Fitting a nanobody to the surface of Csm2

How can a binder complement a surface where positive and negative charges lie side by side? This site on the CRISPR system Cms protein Csm2, from Cruoricaptor ignavus, mixes lysines, carboxylates and tyrosines on helices flanked by largely polar loops. All structures and binding effects described here are computed, not measured.

Target sequence: MPTMTEMANDVKTKYFSQTFDNLLKLGDSEKAKDMDIDKTFKDIEGFIEYTYATNNPNRKQESITTHQLRNVFSKIVGVKEVSELKMIRPNLAYISARQSNKKAKEFMSFVDLLIQNVNSKEQLESFKKTMEAFVAYHKFHK

Starting nanobody: EVQLVESGGGVVQPGGSLRLSCVASRIIFRRYVMAWYRQTPGNQRDWLATITFKGSANYADSVKGRFTVSRDNAKNTVYLQMNSLRPEDTALYYCRDLAYDYWGQGTLVTVSS

Structure prediction before any mutation:
Amino acid sequence: MPTMTEMANDVKTKYFSQTFDNLLKLGDSEKAKDMDIDKTFKDIEGFIEYTYATNNPNRKQESITTHQLRNVFSKIVGVKEVSELKMIRPNLAYISARQSNKKAKEFMSFVDLLIQNVNSKEQLESFKKTMEAFVAYHKFHK
Amino acid sequence: EVQLVESGGGVVQPGGSLRLSCVASRIIFRRYVMAWYRQTPGNQRDWLATITFKGSANYADSVKGRFTVSRDNAKNTVYLQMNSLRPEDTALYYCRDLAYDYWGQGTLVTVSS
Repeated sequence: MPTMTEMANDVKTKYFSQTFDNLLKLGDSEKAKDMDIDKTFKDIEGFIEYTYATNNPNRKQESITTHQLRNVFSKIVGVKEVSELKMIRPNLAYISARQSNKKAKEFMSFVDLLIQNVNSKEQLESFKKTMEAFVAYHKFHK
Repeated sequence: EVQLVESGGGVVQPGGSLRLSCVASRIIFRRYVMAWYRQTPGNQRDWLATITFKGSANYADSVKGRFTVSRDNAKNTVYLQMNSLRPEDTALYYCRDLAYDYWGQGTLVTVSS
């Protein structure tokens, strides 16, 4: 059984091999100039498509739900300090542990990895923009 | 219920090229996230590349710049273009449906002078 860390690193490798660091730079206008923004958003869209996509539309419970995604996002949107963000990690671990859905576990594990890598206020704002993009692409493909 | 069939393997000299194909059958829906792996005897299958339905591609460092993954959604087919092949690329190559964790049977690539 893969751990949260193993699942998160697998997502990083398979979906964000060139763009992982960019996910924490989207809100920094100077650093955003130097990145391949189109590739970064294409990778985000591809990962989100994976997390909710199904080969059978009658089996939507095999993907992350709108409710689960919005629940996670609501905990993050109001956070103002890096320390407050880090305090969300136990709740994400609890939510992840109770999922029977592999894609939901992978998603929660990857969000936890992103939080682990937020160490400045600039990265916090970039993380929020990444989460906004996750929500936007999920809603677009519903 | 997905069946994945790889083809295009063979024997090639170092520096040569091959294109592998992976055809997905018994699939009614077209939203596959596909990956390529390879395996040498006695070792785990190594991830090489992922391609999402919309064509976002990501690669292992060992093949980046030499291998290109692509897809033709109308044919339910994913391709792996392998250029500048080296003897260490000799392996059994598999495609995998990441959404449902289905594997093909594999196609053998031998890079030998």

Numbering is sequential along each chain and follows no antibody scheme. Each variant carries substitutions in the template, the best nanobody so far.

What happens with glutamine in place of Tyr32 in CDR1 and threonine in place of Tyr100 in CDR3?

Result: Predicted affinity rises, and this variant becomes the template. Position 32 still only grazes target Asn55. Thr100 rests against Asn55 but lacks tyrosine's hydrogen bonds to that residue's backbone and to target Thr54. Binder Phe29 leaves target Asn56 and Pro57, while a new salt bridge from binder Asp101 to target Lys102 may offset these losses.

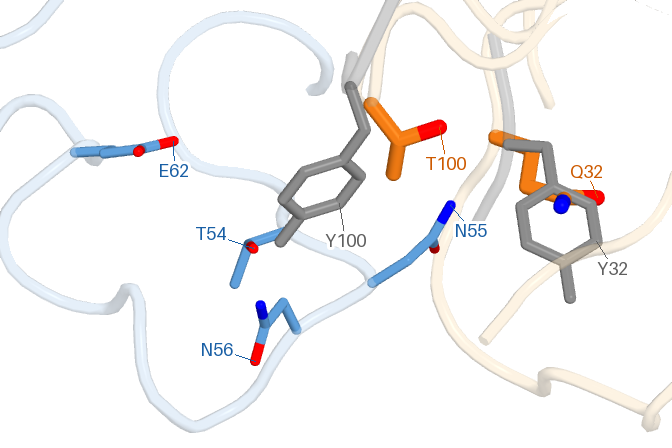
Thr100 and Gln32 near target Thr54 and Asn55, with old side chains gray, new ones orange and target residues blue. These views use one predicted model apiece and draw its polar contacts as dashes; a bond that most other predictions lack is treated as absent in the text.

What about threonine in place of Ala57 in CDR2, with tyrosine in place of Thr100?

Result: The pair is predicted to be tolerated, and the template stands. Position 57 bonds to target Lys39 through its backbone either way. Tyr100 restores its earlier hydrogen bonds and reaches target Glu62, yet the added contacts bring no net gain.

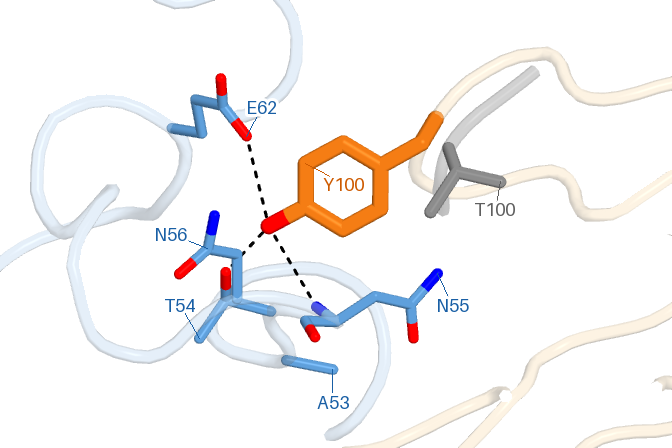
Tyrosine in place of Thr100, near target Thr54, Asn55 and Glu62.

How do asparagine in place of Lys54 in CDR2 and threonine in place of Asp97 in CDR3 fare?

Result: Predicted affinity holds steady, and neither is kept. A hydrogen bond from Asn54 replaces lysine's salt bridge to target Glu45, suggesting that a neutral donor can serve here. Position 97 has no lasting contact in either form, and binder Asp101 loses its salt bridge.

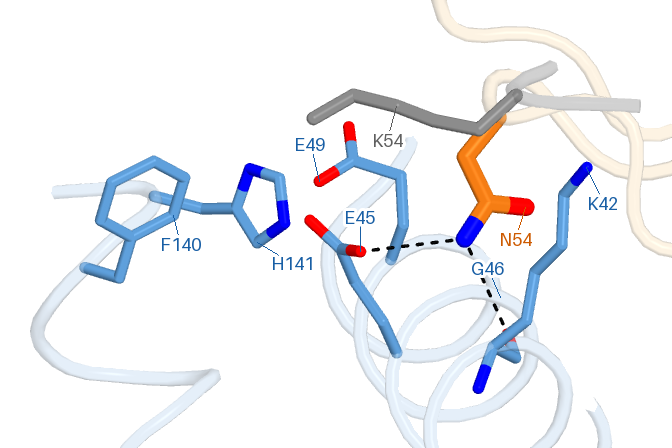
Asparagine in place of Lys54, near target Lys42 and Glu45.

What follows from isoleucine in place of Arg30 in CDR1 and glutamate in place of Asp97?

Result: The variant matches the template in silico without replacing it. Ile30 merely brushes target Thr54 and Asn55, where arginine had no steady partner, and position 97 remains unengaged.

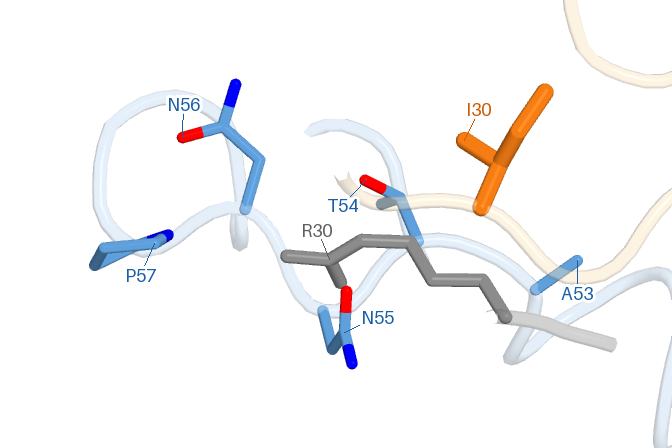
Isoleucine in place of Arg30, near target Thr54 and Asn55.

What is the effect of phenylalanine in place of Tyr59 in CDR2 and valine in place of Asp101 in CDR3?

Result: This is a poorer predicted binder and is set aside. Either ring at 59 only skims target Ser17. Valine cannot keep aspartate's salt bridge to target Lys102, a plausible cost, although the Asn54 variant loses that bridge without harm.

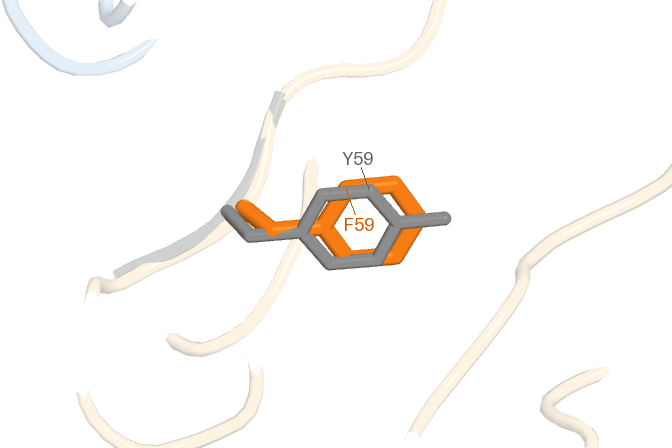
Phenylalanine in place of Tyr59, with no target residue close enough to draw.

How does the nanobody respond to asparagine in place of Ser56 and isoleucine in place of Asn58, both in CDR2?

Result: Predicted affinity falls sharply, so the template stays. The variant cannot be placed reliably on Csm2. In the template, Ser56 hydrogen-bonds to target Lys39 and Asp43, and Asn58 to the backbone of target Tyr15 and Ser17 and the Ser17 side chain. Isoleucine's hydrocarbon cannot make such bonds, though either substitution could be responsible.

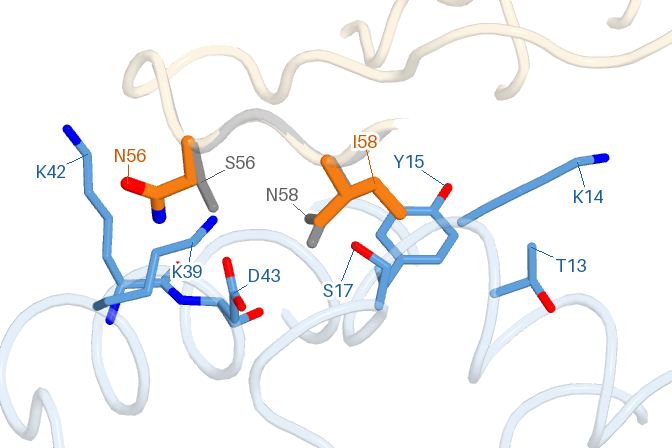
Ile58 and Asn56 laid onto the template's pose, near target Tyr15, Ser17, Lys39 and Asp43.

What comes of phenylalanine in place of Arg30 and glutamate in place of Lys54?

Result: The variant is predicted to bind far worse and is dropped. Its binding geometry is uncertain, but the template's Lys54 lies against target Glu45 and Glu49, which would probably repel another carboxylate. Arg30 has no steady contact to lose, though phenylalanine could bring its own cost.

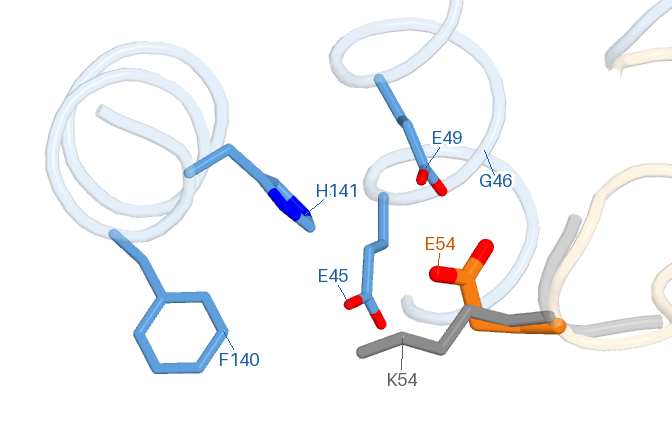
Glutamate in place of Lys54, near target Glu45 and Glu49.

What about leucine in place of Val33 in CDR1, with histidine in place of Lys54?

Result: The pair is predicted to be severely damaging and is discarded. No dependable complex emerges. Val33 nestles against target Tyr15 and Tyr50, where leucine may be too bulky, and a mostly neutral histidine would probably forfeit the salt bridge to target Glu45.

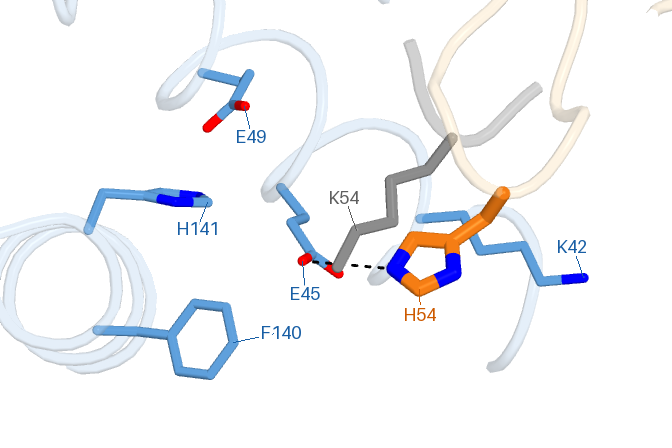
Histidine in place of Lys54, near target Glu45 and Glu49.

How do isoleucine in place of Gln32 and, in CDR2, serine in place of Thr50 perform?

Result: The variant underperforms badly in silico, leaving the template unchanged. Its position on Csm2 is unresolved. Gln32 only grazes target Asn55, and serine could in principle keep threonine's hydrogen bond to the backbone of target Lys14, so the contacts do not explain the loss.

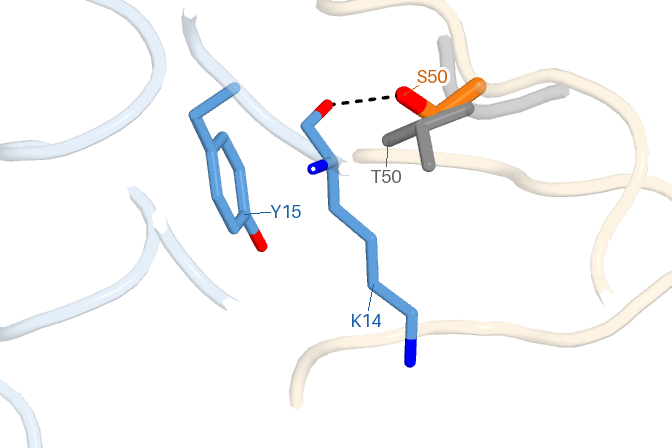
Serine in place of Thr50, near target Lys14 and Tyr15.

What happens with phenylalanine in place of Gln32 and aspartate in place of Thr100?

Result: This is a better predicted binder and becomes the template. Phe32, like glutamine, just brushes target Asn55. Where threonine simply leaned on Asn55, Asp100 hydrogen-bonds to its backbone and to target Thr54, and its own backbone bonds to target Arg59. Binder Ala99 now meets target Ala53 and Lys103, while binder Asp101 loses its salt bridge. A better seated CDR3 may explain the gain, but neither substitution is tested alone.

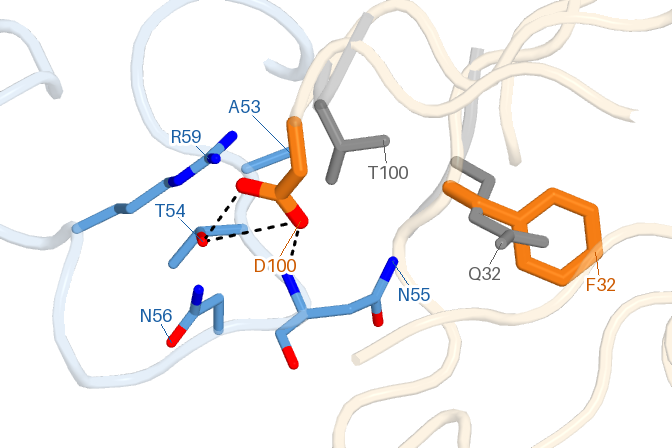
Asp100 and Phe32 replacing threonine and glutamine, near target Thr54, Asn55 and Arg59.

What follows from aspartate in place of Ser56 and, in CDR3, glycine in place of Ala99?

Result: The pair is predicted to be advantageous, and both are carried forward. Asp56 trades serine's hydrogen bond to target Asp43 for a salt bridge to target Lys39, perhaps outweighing repulsion from Asp43, which now bonds to binder Asn58. Gly99 loses alanine's contact with target Ala53 but keeps the backbone bond to target Lys103. Its flexibility may also contribute.

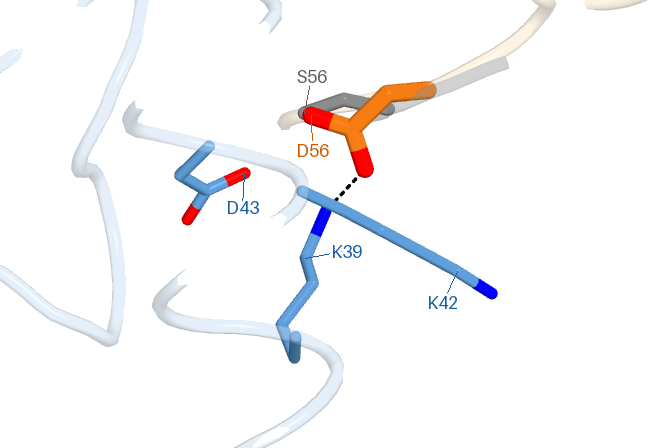
Aspartate in place of Ser56, near target Lys39, Lys42 and Asp43.

What is the effect of asparagine in place of Thr50 and, in CDR3, tyrosine in place of Arg96?

Result: Predicted affinity falls steeply, and neither is kept. Asn50 retains the bond to the backbone of target Lys14 but loses threonine's fit against target Tyr15, and binder Val2 leaves target Asn55. Tyr96 removes a positive charge near target Lys14 and Lys102 without finding a partner. Both variants lacking Thr50 fare badly, hinting that its shape matters.

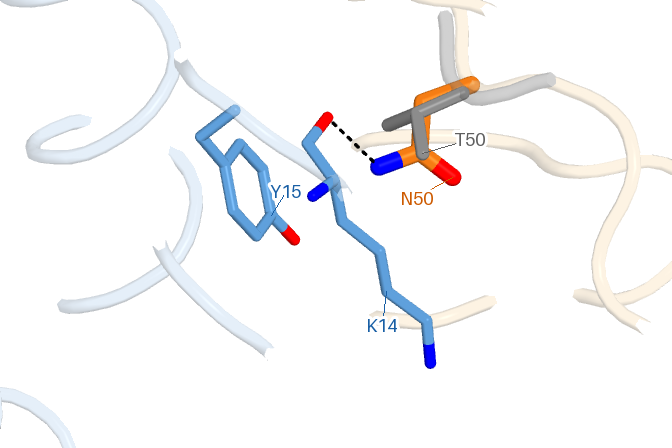
Asparagine in place of Thr50, near target Lys14 and Tyr15.

How do threonine in place of Ile28 in CDR1 and arginine in place of Lys54 fare?

Result: Predicted binding is about the same, so the template remains. Arginine extends lysine's charge pairing with target Glu45 to Glu49 and hydrogen-bonds to target His141. Thr28 gives up isoleucine's contact with target Pro57, so gains and losses may cancel.

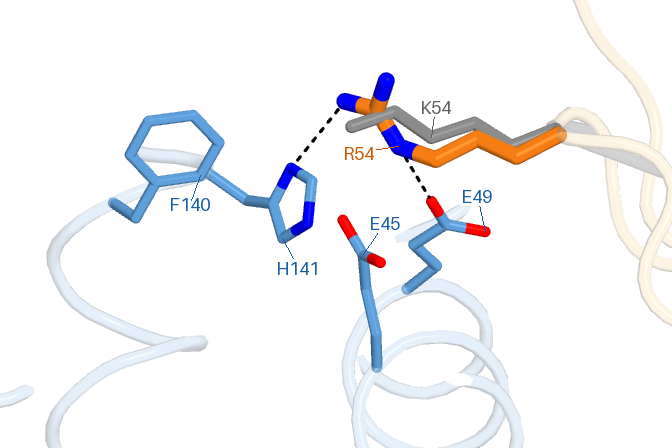
Arginine in place of Lys54, near target Glu45, Glu49 and His141.

What comes of valine in place of Ile28 and glutamate in place of Arg30?

Result: The pair is predicted to be tolerated but is not adopted. The shorter valine loosens the contact with target Pro57. Position 30 only skims target Asn55 with either charge, consistent with a peripheral role.

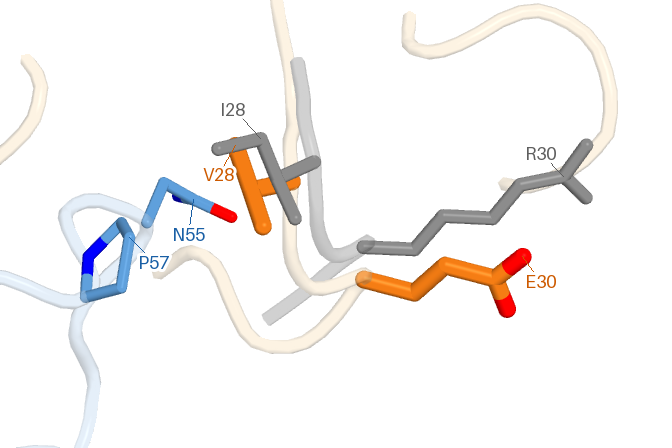
Val28 and Glu30 replacing isoleucine and arginine, near target Asn55 and Pro57.

What about leucine in place of Phe32 and valine in place of Gly99?

Result: The variant is predicted to bind worse and is set aside. Leu32 hardly reaches target Asn55, against which Phe32 rests in this template. Val99 touches target Ala53, Thr54 and Asn55, but its backbone bond to target Lys103 disappears, as does that from binder Asp100 to target Arg59. The branched side chain may distort CDR3.

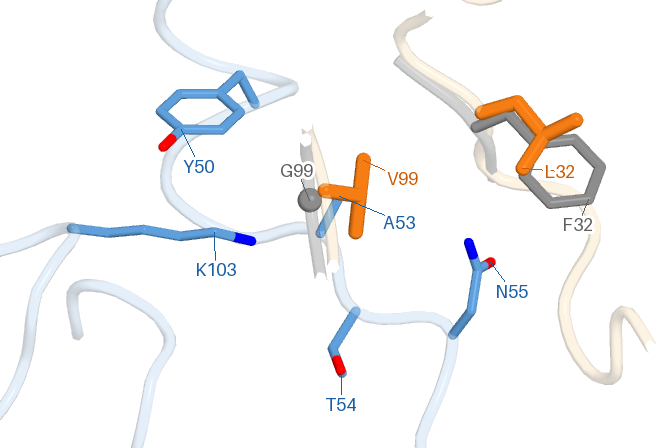
Val99 and Leu32 replacing glycine and phenylalanine, near target Ala53, Asn55 and Lys103.

What happens with arginine in place of Lys54 and aspartate in place of neighbouring Gly55?

Result: Predicted affinity is essentially unchanged, and the template stands. Arg54 again pairs with target Glu49 as well as Glu45, while position 55 makes no stable contact either way. The added salt bridge brings no evident benefit in this combination.

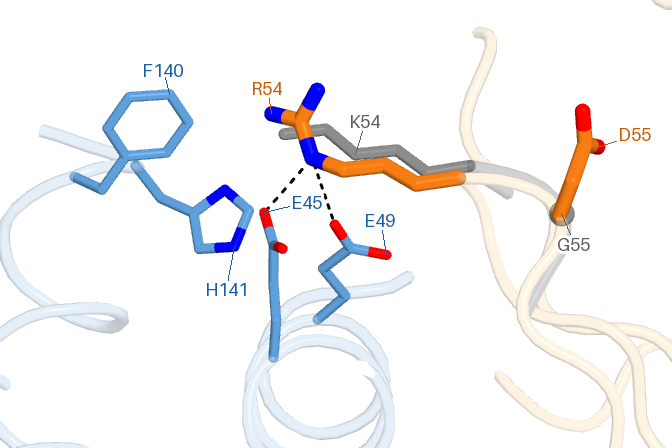
Arg54 and Asp55 replacing lysine and glycine, near target Glu45 and Glu49.

The best design overall differs from the start by Phe32, Asp56, Gly99 and Asp100. It is a far better predicted binder, with a confidently modelled interface.

Final nanobody: EVQLVESGGGVVQPGGSLRLSCVASRIIFRRFVMAWYRQTPGNQRDWLATITFKGDANYADSVKGRFTVSRDNAKNTVYLQMNSLRPEDTALYYCRDLGDDYWGQGTLVTVSS

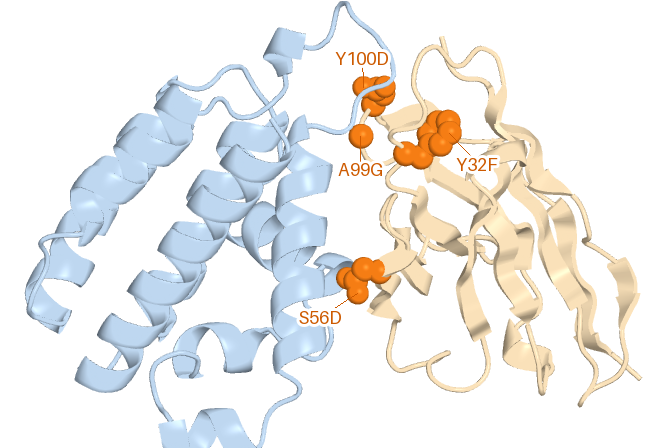
The final complex, with target pale blue, binder pale orange and side chains that differ from the start as orange spheres.

The predictions favor a polar CDR2: threonine at 50 against target Lys14 and Tyr15, asparagine at 58 bonding to target Tyr15 and Ser17, and aspartate at 56 facing target Lys39. Lysine, arginine or asparagine at 54 suits target Glu45. In CDR3 they favor a small residue at 99 and aspartate at 100, engaging target Lys103, Thr54, Asn55 and Arg59. Binder Phe32 rests on target Asn55 and the compact Val33 on target Tyr15 and Tyr50, while framework Tyr37 and Trp47, never varied, meet target Lys14.

The predictions argue against replacing binder Thr50, an acid at 54, a hydrophobic residue at 58, or extra bulk at 33 or 99. Because every substitution comes paired with another, each of these preferences remains an inference.